# Antibody substitutions against a DUF4326 domain-containing protein

Target, a DUF4326 domain-containing protein: MTPRQIALDTEPRRLQRRRTKGWRAPASAVYVGRGSRWGNPFMLAPAASQRGGLLDMWAVEYKGRKLGRWDDSAAARADAVDRYSRWIRETGQADLVAQARRELAGRDLMCWCKTTDPCHADVLLRLANGGRA

Starting antibody Fv, numbered sequentially along each chain: VH: QVQLQQSGPRLVRPSQTLSLTCAISGDSITSSVSILSWIRQSPSRGLEWLGRTIYTFVPYNDYAVSVKSRITVNPDTSRNQFTLQLNSVTPEDTALYYCARSSQDSGGRELDYWGQGTLVTVSS VL: QSALTQPASVSGSPGQSITISCTGTSSNIGYTNLVSWYQQHPDKAPKVLLYDLSERPSGVSSRFSGSKSGNTASLTISGLQAEDQADYHCSSRASNSPYVFGGGTKLTVL

Folding the sequences together gives this model.
Amino acid sequence: MTPRQIALDTEPRRLQRRRTKGWRAPASAVYVGRGSRWGNPFMLAPAASQRGGLLDMWAVEYKGRKLGRWDDSAAARADAVDRYSRWIRETGQADLVAQARRELAGRDLMCWCKTTDPCHADVLLRLANGGRA
Amino acid sequence: QVQLQQSGPRLVRPSQTLSLTCAISGDSITSSVSILSWIRQSPSRGLEWLGRTIYTFVPYNDYAVSVKSRITVNPDTSRNQFTLQLNSVTPEDTALYYCARSSQDSGGRELDYWGQGTLVTVSS
Amino acid sequence: QSALTQPASVSGSPGQSITISCTGTSSNIGYTNLVSWYQQHPDKAPKVLLYDLSERPSGVSSRFSGSKSGNTASLTISGLQAEDQADYHCSSRASNSPYVFGGGTKLTVL
Repeated sequence: MTPRQIALDTEPRRLQRRRTKGWRAPASAVYVGRGSRWGNPFMLAPAASQRGGLLDMWAVEYKGRKLGRWDDSAAARADAVDRYSRWIRETGQADLVAQARRELAGRDLMCWCKTTDPCHADVLLRLANGGRA
Repeated sequence: QVQLQQSGPRLVRPSQTLSLTCAISGDSITSSVSILSWIRQSPSRGLEWLGRTIYTFVPYNDYAVSVKSRITVNPDTSRNQFTLQLNSVTPEDTALYYCARSSQDSGGRELDYWGQGTLVTVSS
Repeated sequence: QSALTQPASVSGSPGQSITISCTGTSSNIGYTNLVSWYQQHPDKAPKVLLYDLSERPSGVSSRFSGSKSGNTASLTISGLQAEDQADYHCSSRASNSPYVFGGGTKLTVL
């Protein structure tokens, strides 16, 4: 039995929030996307490979600073999630981590990202629930 | 200096799995986001990108449509290497196989480091 | 069946300029400047000559230049030298793949 299979059966998991007619968030799920205190501060923006050229790349930005440029949005999102994982473990985020363990433990976490895409919600799931062991 | 060193068998029987390894020296696949690719070259098809792994906290894999049902690319962080597995091979898979890396600075724009190549023959 | 079309061979004399074409579609070269050129000498791995259509990595001669018009990218080699004799491959980002390649062009320096 794989870790993913166990998560589907009993463990809290990542959900994709949808705008489709008839979709409703489970009552116990917590939104962790943009606009919430749980949002990833490492954001994606369109970027050009050359100054003044086509917007054919994606930048990862933090507080207006460009940190990296990637040839597709999935690569850029993976970078943003990696940066989030390192950032949230810095001492300056200790209060946020404590809040995550109190408020997110045992709960499904919801974001707009497809469940197959990299998402900071995975970082929060591990952080909030791994510490119980 | 970054170097990529390939290893693996040079002869594989039809229907078996082709497995190749690429070891990286001069840089760590865990110290920054790494884009690690496999490419093959044959006289009839030229260079053909097969797939890549983007190593992060949650790895992301991206595979060419032509091999998507048969391919797996896996990082091995403990040995600073990555592997190619191509299942159910046929003689059409005979080619010179390369591993390659795009640095985080390149952002996947070009393949800036290449292994030495491994000629793999698929034959009875 | 390469996604990008290159001539099978081109030739030139030392000191001349030559151009190698690479024709794709609106799904690759036509929509992006993420076009690269690779030089490959016999029994060697490819080496990047140009990226982002026209940018040269450190150590690559200014004799190599790149451009595109519509769906066709071009590599121009000026001041042709004997060591330029090699295979040349173009690549482009495509809408459904990070890299699609041309079939390669063998350059002969006469």

All structures here, and all effects on binding, are computed rather than measured.

## The heavy-chain loops

Q: What happens if we change heavy-chain Thr56 to Ser and Tyr60 to Lys, both in CDR-H2?

A: The candidate ranks higher and becomes the template, the design that further substitutions build on and are compared with. Ser56 still meets target Ala78. Lys60 keeps target Ala74, while heavy-chain Val58 takes over the contact with target Pro118. Lysine may suit this acidic neighbourhood, but either substitution could be responsible.

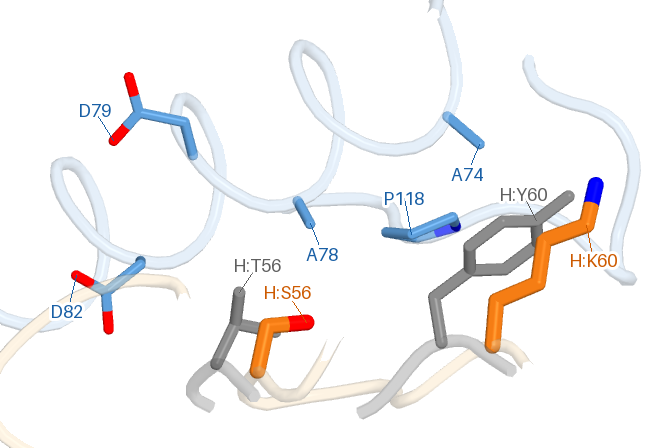
Heavy-chain Thr56 to Ser and Tyr60 to Lys, with old side chains gray, new ones orange, and target residues including Ala74, Ala78 and Pro118 blue. These views use one predicted model apiece and draw its polar contacts as dashes; a bond that most other predictions lack is treated as absent in the text.

Q: What about heavy-chain Val33 to Arg in CDR-H1, with Gly107 to Phe in CDR-H3?

A: Predicted binding is far weaker, and no reliable pose emerges. Val33 rests against target Trp70, Ala78 and Asp79, while Gly107 hydrogen-bonds to target Asp71, backbone to backbone. Such close approaches probably leave little room for bulk.

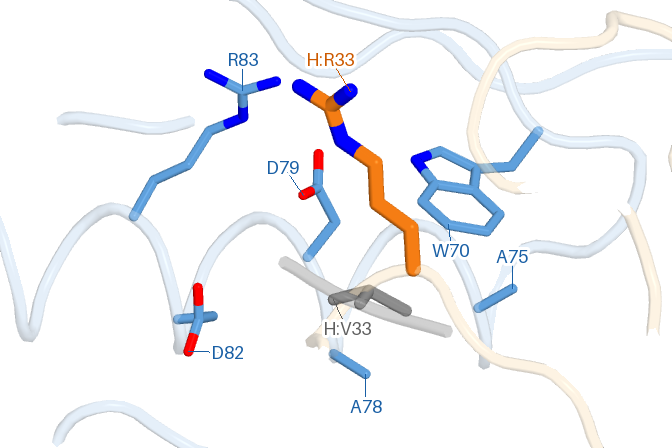
Heavy-chain Val33 to Arg beside target Trp70, Ala78 and Asp79.

Q: Suppose we change heavy-chain Phe57 to Arg in CDR-H2 and Arg109 to Glu in CDR-H3?

A: This ranks far lower, with an uncertain pose. In the template, Phe57 covers target Val81, Asp122, Val123 and Arg126, and Arg109 touches target Met57. Glutamate might relieve repulsion from target Arg69, but could itself be repelled by target Asp71.

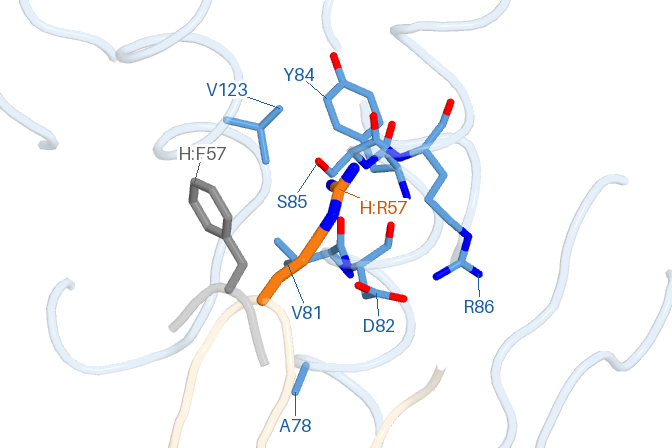
Heavy-chain Phe57 to Arg, overlaid on the template's pose, near target Val81, Asp82 and Val123.

## The light-chain loops

Q: How do light-chain Asn28 to Asp in CDR-L1 and Ser54 to Asp in CDR-L2 fare?

A: They are predicted to be neutral, so the template stays. Position 28 has no stable target contact either way, and Asp54 preserves serine's hydrogen bond to target Gln50, whose amide can partner either side chain.

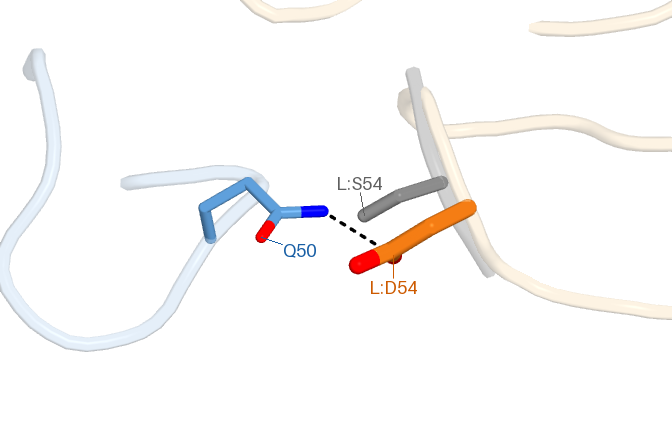
Light-chain Ser54 to Asp beside target Gln50.

Q: And light-chain Leu34 to Arg with Asp52 to Tyr, in the same loops?

A: The ranking is about level, and neither is kept. Leu34 lies against target Asp56, Met57 and Asp71; arginine gives up the methionine and forms salt bridges with the aspartates. Tyr52 trades target Ser49 and Gln50 for a hydrogen bond to Asp56. Heavy-chain Arg52 loses its bridge to Asp71, so gains and losses may cancel.

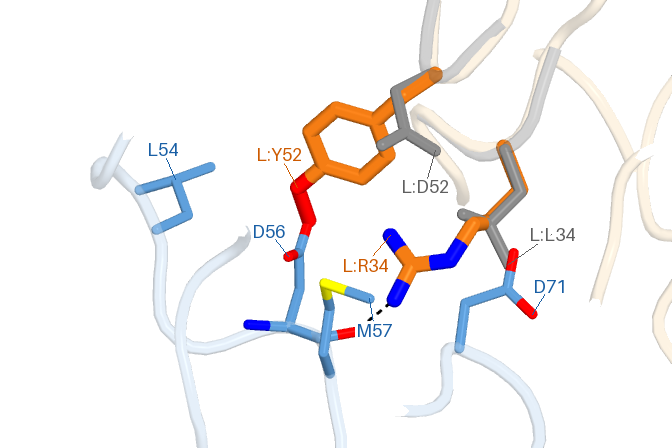
Light-chain Leu34 to Arg and Asp52 to Tyr near target Asp56, Met57 and Asp71, with the template overlaid on the new pose.

## CDR-H2 and the target's Asp71 loop

Q: What follows from heavy-chain Phe57 to Val, with light-chain Arg93 to Lys in CDR-L3?

A: The modelled interaction gets stronger, and both enter the template. Of phenylalanine's target partners, valine retains only Val81. Lys93 gives up salt bridges to target Asp71 and Asp72, but keeps a hydrogen bond to the Asp71 backbone and also reaches that of target Asp56. Heavy-chain Ile54, Val58 and Lys60 gain packing, suggesting that CDR-H2 settles more closely.

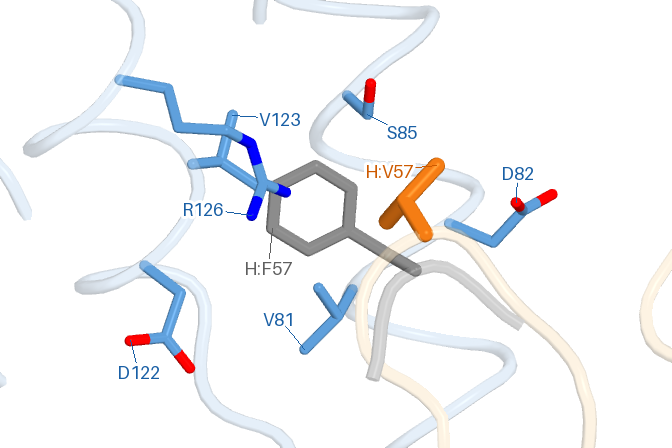
Heavy-chain Phe57 to Val near target Val81, Asp122, Val123 and Arg126.

Q: What do you expect from heavy-chain Arg52 to Pro in CDR-H2 and Gly107 to Ala?

A: The pair is predicted to be strongly deleterious, and the antibody cannot be placed with confidence. Proline cannot reproduce arginine's salt bridges to target Asp71 and Asp72, and it constrains the backbone. Even alanine's methyl group might crowd the backbone hydrogen bond between position 107 and target Asp71.

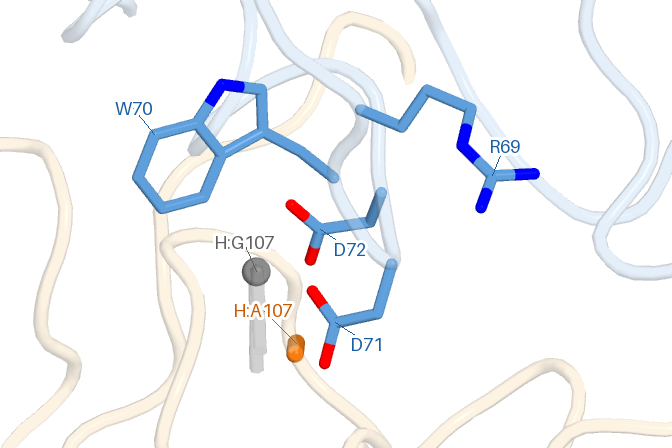
Heavy-chain Gly107 to Ala, overlaid on the template's pose, beside target Trp70, Asp71 and Asp72.

Q: How about heavy-chain Ser56 to Asp with light-chain Ser54 to Gly?

A: The candidate ranks far lower, its pose unresolved. Ser56 touches target Ala78, near Asp82, which could repel an added carboxylate. Ser54 only grazes target Gln50, although glycine might loosen its loop.

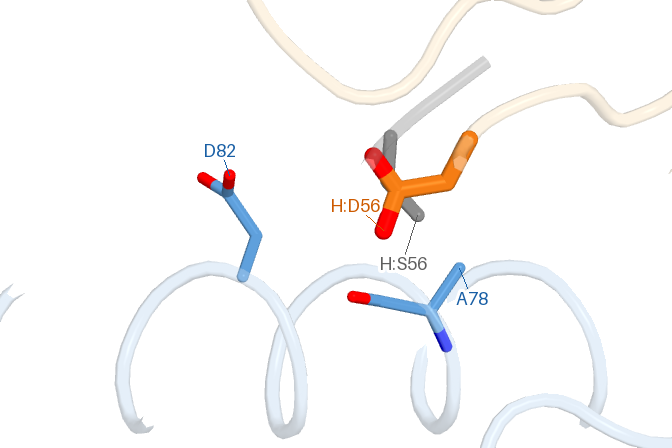
Heavy-chain Ser56 to Asp near target Ala78 and Asp82.

Q: What if we change heavy-chain Arg52 to Trp and, in CDR-L3, light-chain Tyr99 to Phe?

A: Predicted binding is essentially unchanged, and the template stands. Trp52 leans on target Asp72 in place of the salt bridges, while heavy-chain Arg109 now bridges to target Asp71, perhaps compensating. Removing the Tyr99 hydroxyl costs only a marginal contact with Asp71.

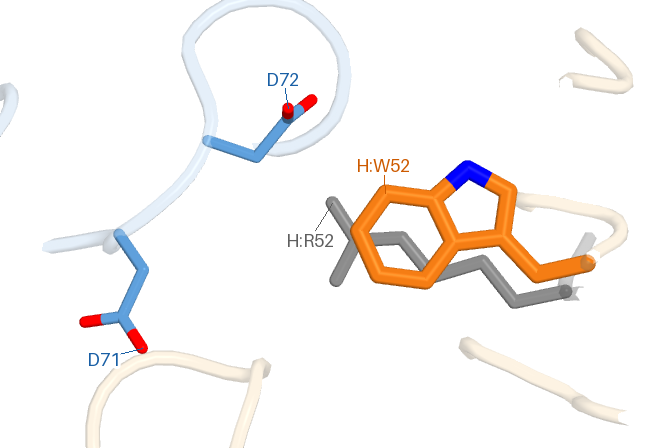
Heavy-chain Arg52 to Trp beside target Asp71 and Asp72.

## Around target Pro118 and Asp122

Q: Where does heavy-chain Val58 to Asn in CDR-H2, with Ser102 to Ala in CDR-H3, place the candidate?

A: It ranks lower. Val58 nestles against target Val81, Pro118 and Asp122, whereas asparagine keeps only Pro118, and neighbouring heavy-chain Val57 and Lys60 also lose packing. Position 102 makes no lasting target contact, so a poorly fitting amide is a plausible cause.

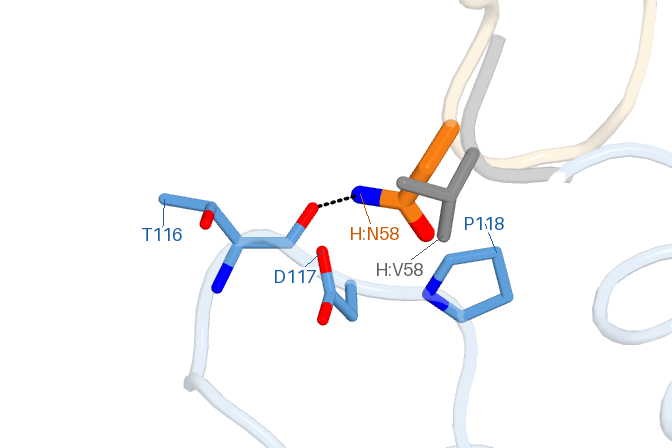
Heavy-chain Val58 to Asn near target Thr116, Asp117 and Pro118, with the template overlaid on the new pose.

Q: And heavy-chain Arg52 to Tyr with Val58 to His?

A: This candidate is predicted to bind much more weakly. His58 hydrogen-bonds to target Asp122 and the Thr115 backbone but leaves Val81. Tyr52 replaces the salt bridges with a hydrogen bond to target Asp72. The new bonds apparently cannot repay the lost charge pairing or altered fit.

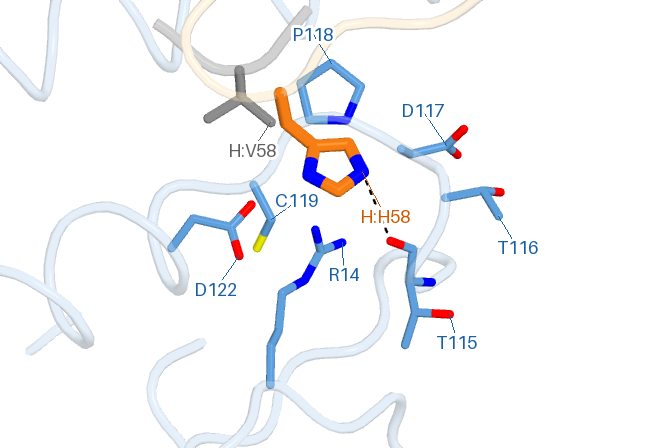
Heavy-chain Val58 to His among target Thr115, Asp117, Pro118 and Asp122.

Q: What about heavy-chain Val58 to Ser, with light-chain Leu53 to Val in CDR-L2?

A: The pair is predicted to be beneficial and joins the template. Serine preserves valine's packing while hydrogen-bonding to target Asp122 and the Cys119 backbone, so a small hydroxyl seems to fit. Meanwhile, Val53 rests on target Arg51, where leucine merely brushed Gln50, and light-chain Asn33 gains target Arg51 and Gly52. Both chains may contribute.

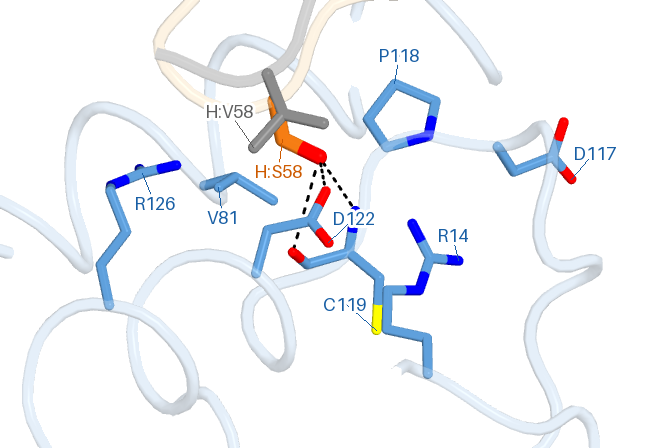
Heavy-chain Val58 to Ser among target Val81, Pro118, Cys119 and Asp122.

## Target Trp70 and the surrounding surface

Q: Suppose we change heavy-chain Val33 to Tyr and light-chain Val53 to Trp?

A: The modelled interaction gets much weaker. Tyr33 holds target Trp70 but loses the helix residues Ala78, Asp79 and Asp82, and heavy-chain Gln104 parts from Trp70. Trp53 contacts target Gln50 instead of Arg51. One or both rings may be too large to sit where valine does.

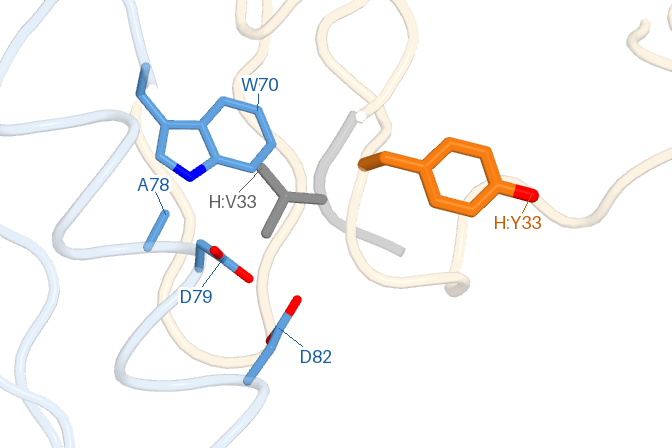
Heavy-chain Val33 to Tyr near target Trp70, Ala78, Asp79 and Asp82.

Q: How do heavy-chain Ser58 to Thr and Arg109 to His compare with the template?

A: Predicted binding is weaker. Threonine keeps the packing but lacks serine's hydrogen bonds to target Cys119 and Asp122, perhaps because its methyl group redirects the hydroxyl. His109 leaves target Met57 to hydrogen-bond with Asp71, and heavy-chain Arg52 and Lys60 lose salt bridges to target Asp71 and Asp117, respectively.

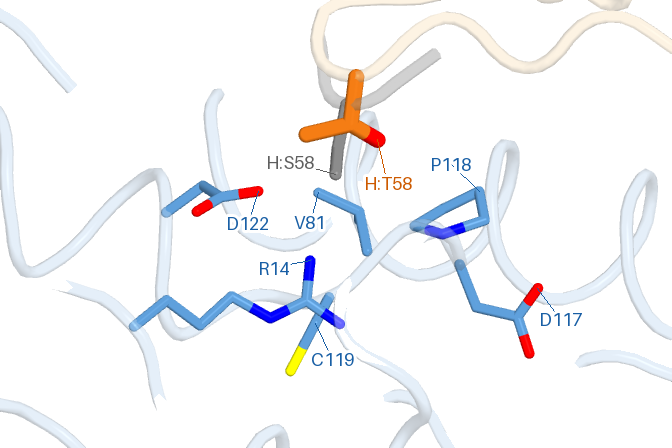
Heavy-chain Ser58 to Thr beside target Pro118, Cys119 and Asp122.

Q: What happens with heavy-chain Ser56 to Thr and, in CDR-H3, Gly108 to Asn?

A: The candidate ranks far lower. Thr56 still touches target Ala78. Gly108 scarcely reaches target Asp71, whereas asparagine meets Trp70 and hydrogen-bonds to the Arg69 backbone. Elsewhere, heavy-chain Ser58 loses some packing and Lys60 its salt bridge. These contacts do not fully explain so large a drop.

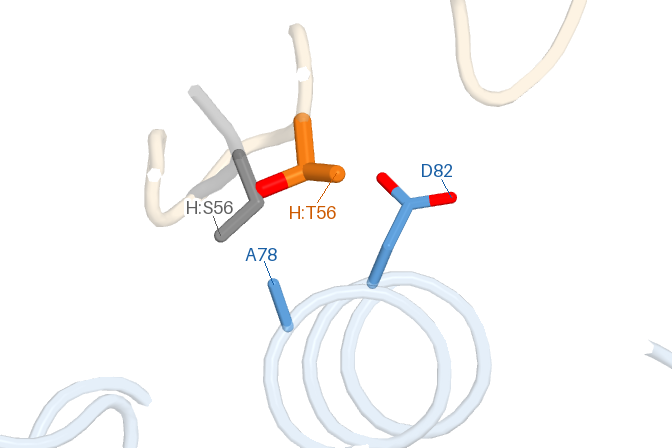
Heavy-chain Ser56 to Thr near target Ala78 and Asp82.

Q: What do you expect from heavy-chain Gly108 to Asp with light-chain Leu34 to Tyr?

A: Together they are predicted to be strongly deleterious. The pose shifts, neither new residue holds a target contact, and leucine's packing against target Asp56, Met57 and Asp71 disappears. Negative charge near Asp71, the bulkier ring, or both could displace the antibody.

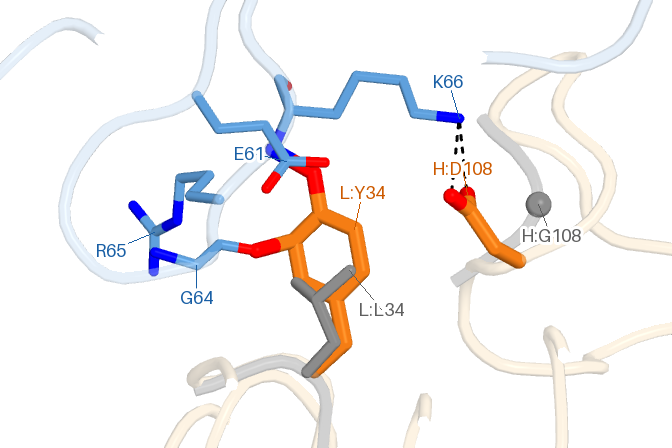
Heavy-chain Gly108 to Asp and light-chain Leu34 to Tyr with target Glu61, Gly64, Arg65 and Lys66, the template overlaid on the new pose.

Q: And heavy-chain Val33 to His with Ser58 to Asp?

A: Predicted binding is far weaker, with no dependable pose. Histidine may crowd valine's site between target Trp70 and the helix, while aspartate would put a negative charge where serine hydrogen-bonds to target Asp122.

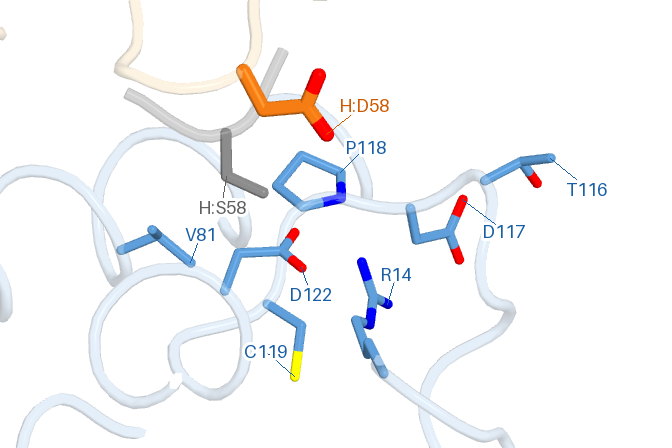
Heavy-chain Ser58 to Asp among target Asp117, Pro118, Cys119 and Asp122.

## The whole interface

The best design ranks far higher than the start, and its predicted interface is confident. It carries heavy-chain Thr56 to Ser, Phe57 to Val, Val58 to Ser and Tyr60 to Lys, plus light-chain Leu53 to Val and Arg93 to Lys.

Its sequence: VH: QVQLQQSGPRLVRPSQTLSLTCAISGDSITSSVSILSWIRQSPSRGLEWLGRTIYSVSPKNDYAVSVKSRITVNPDTSRNQFTLQLNSVTPEDTALYYCARSSQDSGGRELDYWGQGTLVTVSS VL: QSALTQPASVSGSPGQSITISCTGTSSNIGYTNLVSWYQQHPDKAPKVLLYDVSERPSGVSSRFSGSKSGNTASLTISGLQAEDQADYHCSSKASNSPYVFGGGTKLTVL

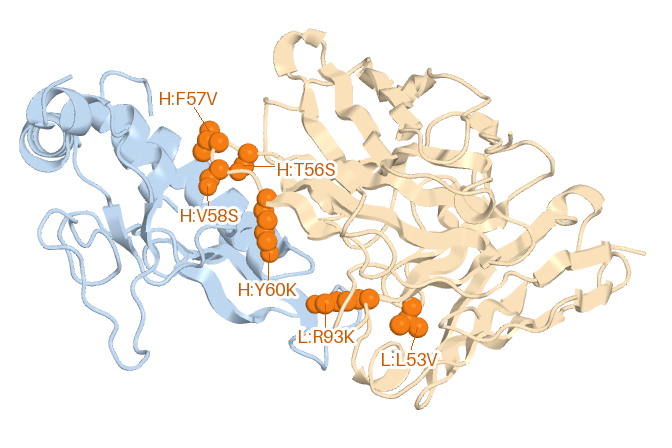
The final complex, with the target pale blue, the antibody pale orange and side chains that differ from the start as orange spheres.

What does this target want? Substitutions come in pairs here, so preferences at single positions are inferences. In heavy-chain CDR-H2, the predictions favor compact side chains: Ser56 and Val57 against the target helix bearing Ala78 and Val81, and Ser58 hydrogen-bonding to target Cys119 and Asp122. Nearby, heavy-chain Lys60 pairs with target Asp117, and heavy-chain Arg52 with target Asp71 and Asp72, though tryptophan is tolerated at 52.

Around target Trp70 and Asp71, they favor a small hydrophobic heavy-chain Val33 and glycines at 107 and 108. Light-chain Leu34 and Val53 supply aliphatic packing, with arginine tolerated at 34, while light-chain Lys93 hydrogen-bonds to the target backbone.

The predictions disfavor candidates with added bulk at heavy-chain 33, 107 or 108, proline at heavy-chain 52, or new acidic residues at heavy-chain 56, 58, 108 or 109, close to the target's aspartates. A new hydrogen bond appears most useful when the surrounding packing survives.